Student: The target is a bacterial tetratricopeptide repeat-containing protein: MEKRLAMLENLTSSGKADAFAWYALALEYKSKGRIDDALQTFSTLRDKDPGYIPMYLMAGSMLVEAGREDEARTWLHDGIERASAAGNAHARDEMTALLESIA

The starting nanobody, numbered sequentially, is: EVQLVESGGGVVQPGGSLRLSCAASGFQGGIGYVYWYRQAAGIERELIASIHDDDFPQYVDSVKGRFTISRDNSENTMYLQMNSLRAEDTGLYYCTAVSHYVFGPDHGFVFYWGQGTLVTVSS

Predicted structure:
């Protein structure tokens, strides 16, 4: 686990990382309970590829779990908008259900 | 159905070489990332190498310079070339892979694992 995080950090600092690599790094931080590092990594991914739909649900879910519901609402609202624009009904509905669970 | 099948393990003398293969099938959209792990008897699995979609191979110190990870996307096969083998390299070698586009029920990646291939370096 520690070595996988280091490898992902090397990859994302290499200039060769795609959106999937940034997402993997954020998930690795989340799995280690490093919520602010994960959130910063999700924010970096959003700057690079705002259409990467999976990050909105995962960031929102992480924030709900951490009790940071106002921040979660922001991520989920943005994700719902993006999923709707992309015609991704499954992702939209999943994020809507999570958002309603904290309303 | 997603499957990973390792092969190429065997018995080899110290200083020898083996090439492990990991044949993948059933991955929607192709394989995103590949990791190789090994497990010696009585020890937890150890990550030893990774390669990502943009051809960025990485290694732990104990194998760096001796092992090479690679992919052949045309055959959907991943490889681990092992040179200068040592007795401490003995173990069961696993590949694992992540698909680019699959969410799990917990919103994380779905990791797929093979059954492993045994490498024995006789002293």
């Amino acid at each position: 686990m520690e070595k996988r995080l280091a490898m992902l950090e090397n990859l994302t600092s290499s200039g060769k990382a795609d959106a999937f690599a940034w997402y993997a790094l954020a998930l690795e931080y989340k799995s280690k309970g490093r919520i602010d590092d994960a959130l910063q990594t999700f924010s970096t991914l959003r700057d690079k590829d705002p259409g990467y739909i999976p990050m909105y649900l995962m960031a929102g879910s992480m924030l709900v779990e951490a009790g940071r519901e106002d921040e979660a609402r922001t991520w989920l609202h943005d994700g719902i908008e993006r999923a709707s624009a992309a015609g991704n009904a499954h992702a939209r509905d999943e994020m809507t259900a999570l958002l309603e669970s904290i309303a | 159905e997603v499957q990973l099948v390792e092969s190429g393990g065997g018995v080899v003398q110290p200083g020898g070489s083996l090439r492990l293969s990991c044949a993948a099938s059933g991955f929607q959209g192709g394989i995103g990332y590949v990791y190789w792990y090994r497990q010696a008897a009585g020890i937890e699995r150890e990550l030893i190498a990774s390669i990502h979609d943009d051809d960025f191979p990485q290694y732990v110190d104990s194998v760096k310079g001796r092992f090479t990870i690679s992919r052949d996307n045309s055959e959907n096969t991943m490889y681990l070339q092992m040179n200068s083998l040592r007795a401490e390299d003995t173990g069961l070698y696993y590949c694992t892979a992540v698909s680019h586009y699959v969410f799990g029920p917990d919103h994380g990646f779905v990791f797929y694992w093979g059954q492993g291939t045994l490498v024995t370096v006789s002293s």

Tutor: All structures and outcomes here are computed predictions, not measurements.

Student: Binder His52 and His100 rest on target Leu11 and Phe20 respectively, while Asp106 grazes target Met58. Would p.His52Tyr, p.His100Met and p.Asp106Tyr compromise the binder's hold?

Tutor: Yes, severely, the prediction suggests. No reliable pose emerges, so contacts cannot tell us why.

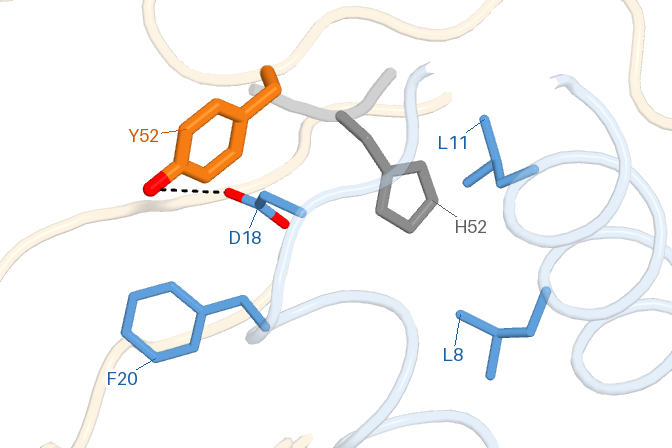
Mutation p.His52Tyr near target Leu11 and Asp18, with the old side chain gray, the new orange and target residues blue. The close-ups each come from a single predicted structure, whose polar contacts are dashed; a bond that most other predictions lack is treated as absent in the text.

Student: Binder Tyr33 touches target Phe20, Ala21 and Ala24; Phe56 covers target Asn10, Leu11, Ser14 and Lys16. With p.Tyr33Ile and p.Phe56Thr, is the complex more or less stable?

Tutor: Far less stable in the model, with no convincing placement. Shrinking both aromatics may remove too much packing.

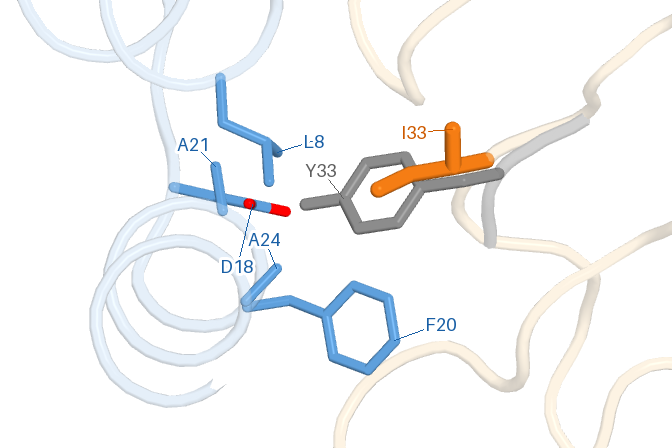
Mutation p.Tyr33Ile, overlaid on the earlier pose, near target Phe20 and Ala24.

Student: Binder Gly32 brushes target Phe20, and Asp54 brushes target Leu11 and Lys16. Are p.Gly32Met and p.Asp54Trp a gain or a loss for binding?

Tutor: A large predicted loss. The pose is uncertain, so crowding by the bulkier side chains is only a guess.

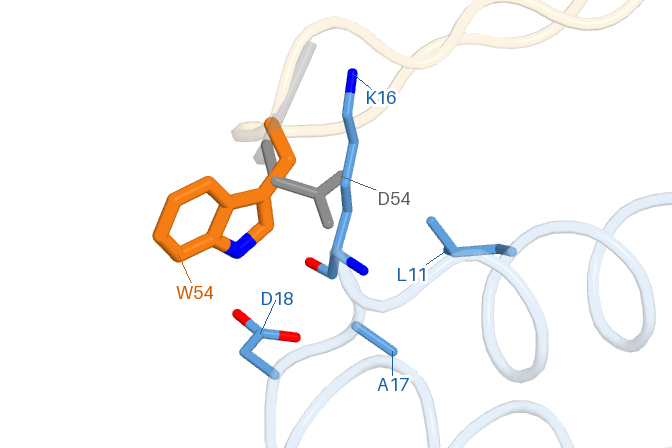
Mutation p.Asp54Trp, overlaid on the earlier pose, near target Leu11 and Lys16.

Student: Binder Gln58 hydrogen-bonds to target Asn10 and the Met7 backbone, and His107 to target Tyr23 and Glu94. Would p.Gln58Asp and p.His107Val, with p.Tyr33Phe, loosen the hold?

Tutor: It is expected to loosen greatly, with no dependable pose. Losing Gln58's amide may matter, but nothing isolates it.

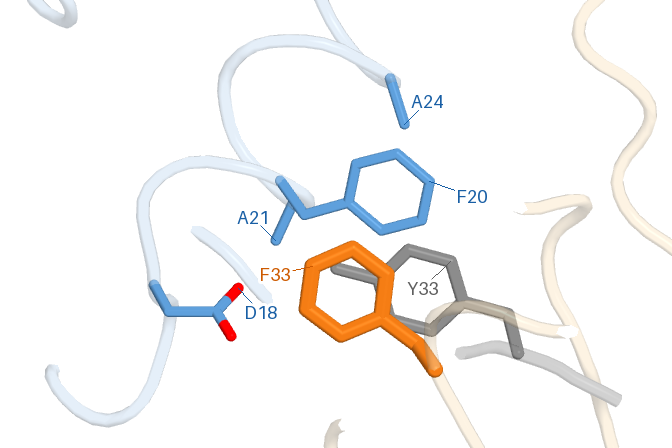
Mutation p.Tyr33Phe near target Phe20, Ala21 and Ala24.

Student: Binder Val98, like Tyr33, lies against target Phe20. What do p.Tyr33Ile and p.Val98Leu do to stability?

Tutor: Predicted stability rises sharply, making this the best design so far. Ile33 keeps target Phe20, while Leu98 only skims it and target Ala24. Binder Val102 gains target Tyr23 and Pro54, Phe103 leaves that tyrosine, and Phe111 reaches target Arg4, so the CDR3 loop may settle better. The earlier setback with Ile33 presumably reflects Thr56 or the absence of Leu98.

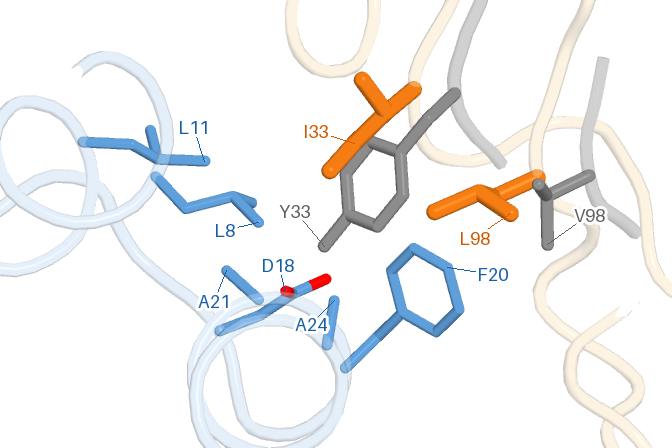
Mutations p.Tyr33Ile and p.Val98Leu near target Phe20, Ala21 and Ala24.

Student: Now binder Tyr35 touches target Arg4, His52 hydrogen-bonds to target Asp18, and Val102 meets target Phe20, Tyr23 and Pro54. Gain or loss with p.Tyr35Glu, p.His52Asn and p.Val102Arg?

Tutor: A large computed loss, although Glu35 forms a salt bridge with target Arg4. Asn52 bonds to the target's Lys16 backbone instead of Asp18, and Arg102 finds no lasting partner. The new bonds apparently cannot repay what is lost.

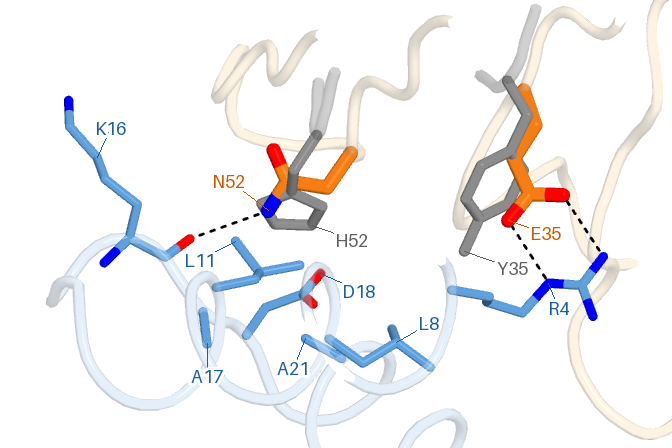
Mutations p.His52Asn and p.Tyr35Glu near target Arg4, Lys16 and Asp18.

Student: Binder Gly30 has no steady contact, while Phe111 leans on target Arg4. Would p.Gly30Pro, p.Val102Pro and p.Phe111Asp compromise the hold?

Tutor: Unlikely; the modelled hold stays about the same, and the variant is not kept. Pro30 stays free, Pro102 retains target Tyr23 and Pro54, and Asp111 swaps packing for a salt bridge with target Arg4, perhaps an even trade.

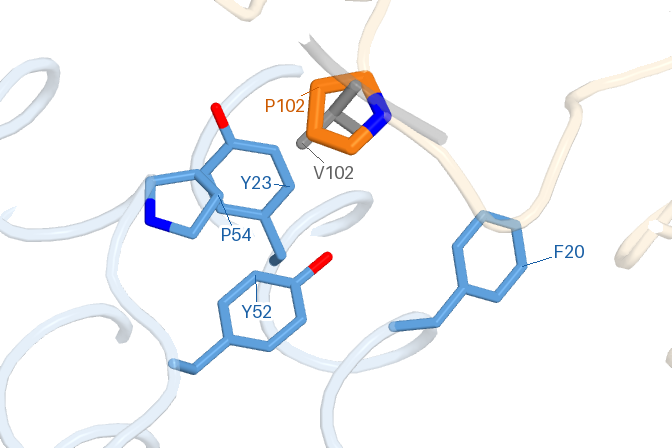
Mutation p.Val102Pro near target Phe20, Tyr23 and Pro54.

Student: Binder Phe103 sits on target Pro54. With p.Phe103Arg, p.Gly32Pro and p.Gln58Asp, is the complex more or less stable?

Tutor: Much less stable by prediction, with no trustworthy pose. Both Asp58 variants fare badly, hinting that the binder's glutamine matters.

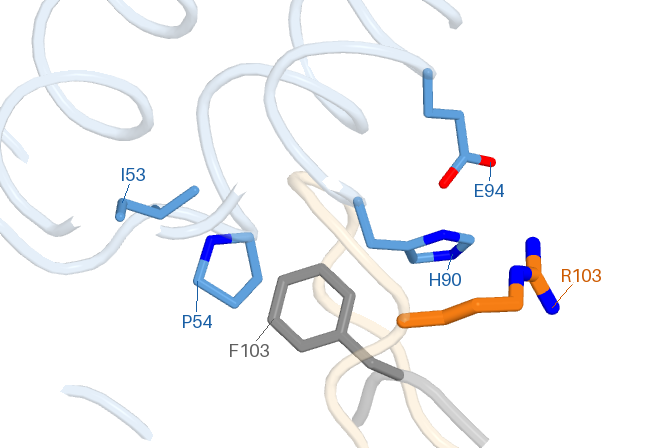
Mutation p.Phe103Arg, overlaid on the earlier pose, near target Pro54 and Glu94.

Student: Binder Gly32 still grazes target Phe20, and Asp106 has no stable partner. Are p.Gly32Pro and p.Asp106Tyr a gain or a loss?

Tutor: A heavy predicted loss, leaving the placement unresolved. Proline might restrict the CDR1 backbone, but no contacts confirm that.

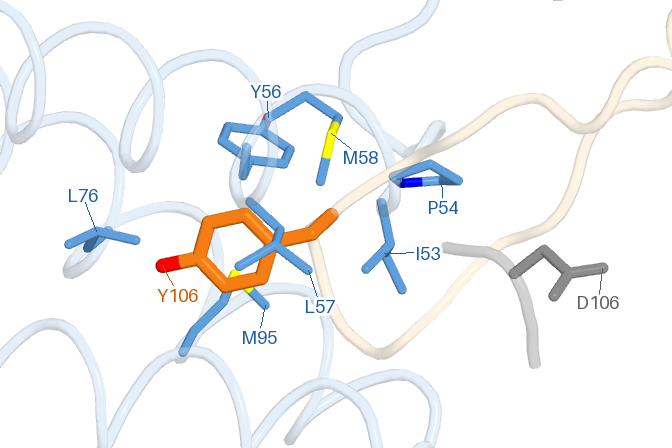
Mutation p.Asp106Tyr, overlaid on the earlier pose, near target Leu57 and Met58.

Student: Binder Phe56, His100 and Phe103 touch target Leu11, Phe20 and Pro54 respectively. Would p.Phe56Ile, p.His100Arg and p.Phe103Lys weaken the hold?

Tutor: Yes, the predicted hold weakens. Arg100 adds a salt bridge to target Asp18, but Ile56 loses target Asn10 and Ser14, and Lys103 disengages. Lost aromatic packing probably outweighs the charge pair.

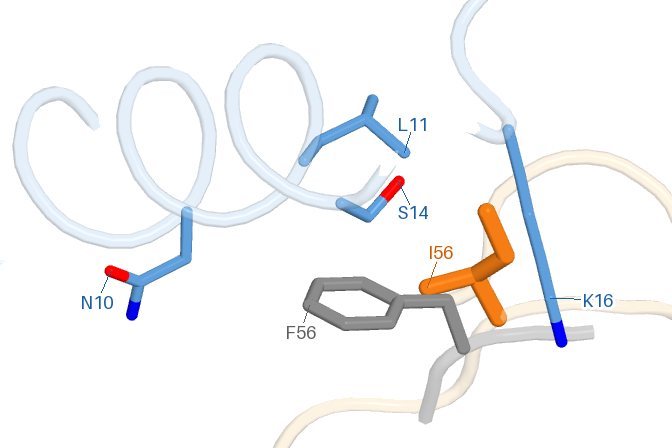
Mutation p.Phe56Ile near target Asn10, Leu11, Ser14 and Lys16.

Student: Binder Pro105 and Asp106 lack steady contacts; Phe109 touches target Ala24 and Leu27. More or less stable with p.Pro105Ser, p.Asp106Tyr and p.Phe109Leu?

Tutor: More stable as modelled, and now the best design so far. Leu109 reaches target Phe20 and Tyr23 as well, suggesting that a branched side chain fits this helix better. Ser105 skims target His90 and Glu94, while Tyr106 has no firm contact. Binder His100 gains target Tyr23 and a hydrogen bond to target Tyr52, though binder Val102 and Phe103 lose packing. No single mutation can be credited.

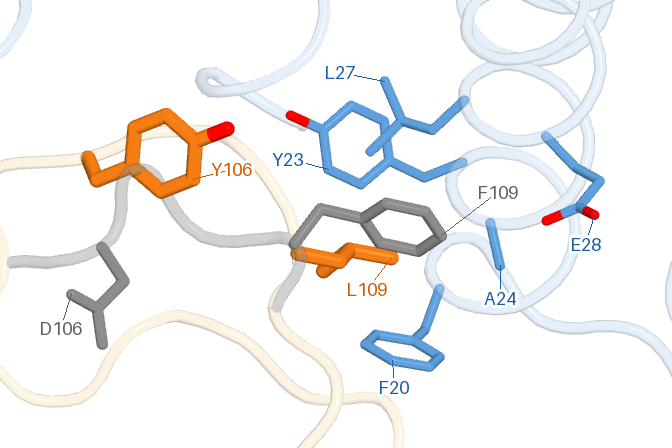
Mutations p.Phe109Leu and p.Asp106Tyr with target Phe20, Tyr23, Ala24 and Leu27.

Student: Besides its hydrogen bonds, binder His107 now packs against target Leu57, Met58 and Ala91. Gain or loss with p.His107Gly, p.Phe56Thr and p.Ser105Arg?

Tutor: A large expected loss. Thr56 keeps only target Leu11, Gly107 scarcely reaches target Met58, and Arg105 has no steady partner. Binder His100 loses its new contacts too. Stripping two patches at once is the likely cost.

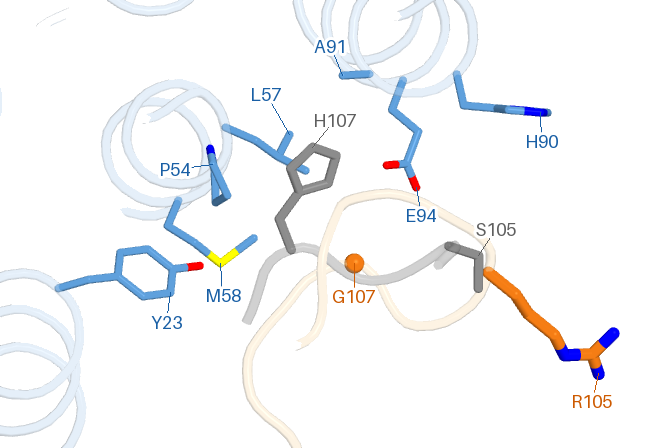
Mutations p.His107Gly and p.Ser105Arg near target Tyr23, Met58 and Glu94.

Student: Binder His52, Phe56 and Gln58 together grip the target between Met7 and Asp18. Would p.His52Tyr, p.Phe56Asn and p.Gln58Asn compromise that?

Tutor: Yes, badly, by prediction. No credible pose remains, possibly because CDR2's packing and hydrogen bonds are disturbed together.

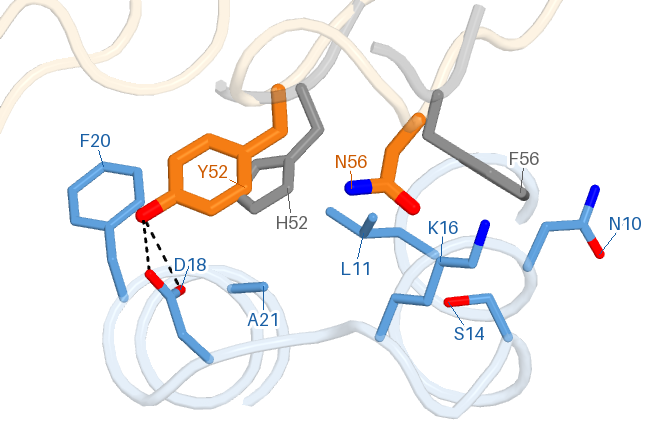
Mutations p.His52Tyr and p.Phe56Asn near target Asn10, Leu11 and Asp18.

Student: Binder Gly32 and Ser105 make only glancing contacts, while Phe56 covers target Asn10, Leu11 and Ser14. How stable is the complex with p.Gly32Glu, p.Phe56Tyr and p.Ser105Asp?

Tutor: Far less stable in the model, with no clear pose. The new acids might repel target Asp18 and Glu94, so tyrosine cannot be singled out.

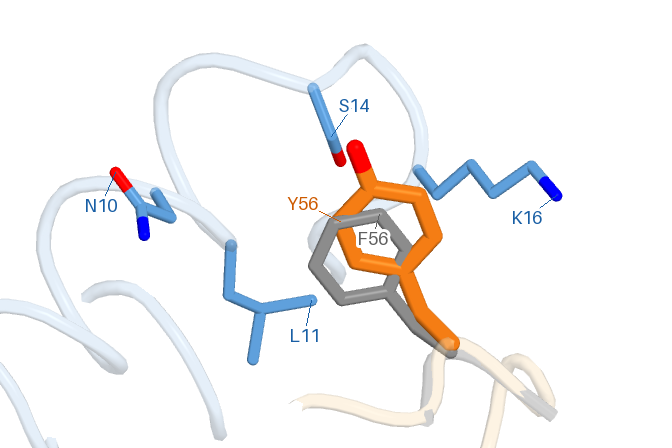
Mutation p.Phe56Tyr, overlaid on the earlier pose, near target Asn10, Leu11 and Ser14.

Student: Binder Ser99 grazes target Phe20, His107 bonds to target Tyr23 and Glu94, and Phe111 touches target Arg4. Are p.Ser99Val, p.His107Val and p.Phe111Asp a gain or a loss?

Tutor: A predicted gain, giving the best design so far. Val99 still just brushes target Phe20. Val107 gives up histidine's side-chain contacts but keeps the backbone bond to target Tyr23 and meets target Pro54. Binder Asp111 and Asp55 form salt bridges with target Arg4 and Lys16 respectively, though binder Tyr37 loses its bond to that arginine. Asp111 also appears in a neutral variant, so the combination probably matters.

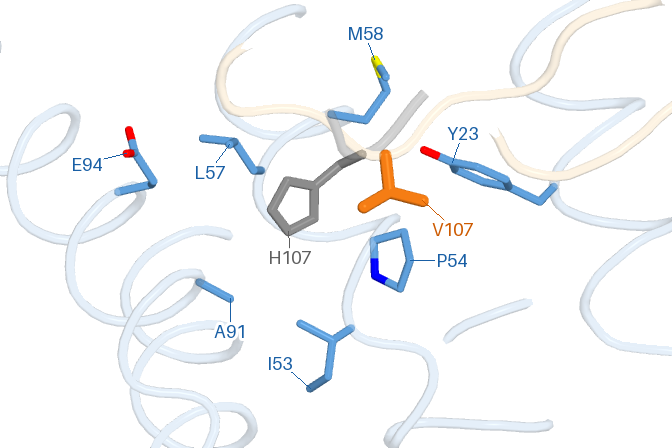
Mutation p.His107Val near target Tyr23, Pro54 and Glu94.

Student: Binder Gly32 still skims target Phe20, and Gln58 bonds to target Met7 and Asn10. Would p.Gly32Pro and p.Gln58Asn compromise the hold?

Tutor: Yes, the computed hold weakens. Pro32 packs against target Phe20, but Asn58 loses both hydrogen bonds, probably because it is one carbon shorter. Binder Asp53 also nears the like-charged target Asp18.

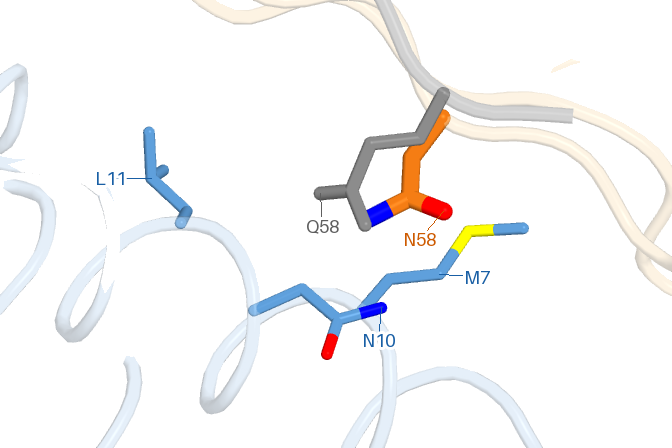
Mutation p.Gln58Asn near target Met7, Asn10 and Leu11.

Student: Which design is best overall?

Tutor: The one carrying p.Tyr33Ile, p.Val98Leu, p.Ser99Val, p.Pro105Ser, p.Asp106Tyr, p.His107Val, p.Phe109Leu and p.Phe111Asp, predicted to be far better than the start: EVQLVESGGGVVQPGGSLRLSCAASGFQGGIGIVYWYRQAAGIERELIASIHDDDFPQYVDSVKGRFTISRDNSENTMYLQMNSLRAEDTGLYYCTALVHYVFGSYVGLVDYWGQGTLVTVSS

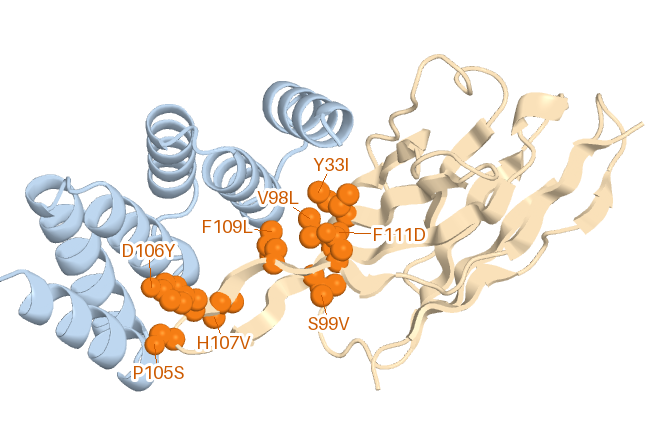
The final complex, with the target pale blue, the binder pale orange and mutated side chains as orange spheres.

Student: What does this target want from a binder?

Tutor: The predictions favor aliphatic side chains on the hydrophobic patch formed by target Phe20, Tyr23, Ala24, Leu27 and Pro54, supplied by binder Ile33, Leu98, Val107 and Leu109. In CDR2, they favor keeping Phe56's ring over target Leu11, His52's bond to target Asp18, and Gln58's long amide reaching target Met7 and Asn10.

Polar partners surround that core. Binder Asp111 and Asp55 pair with target Arg4 and Lys16, and in the final model binder His100, Ser105 and Tyr106 hydrogen-bond to target Tyr52, Glu94 and Ser61 respectively.

The predictions disfavor replacing binder Gly32, His52, Phe56 or Gln58, or adding positive charges to CDR3, though each warning rests on combined mutations. A new salt bridge does not reliably make up for lost packing.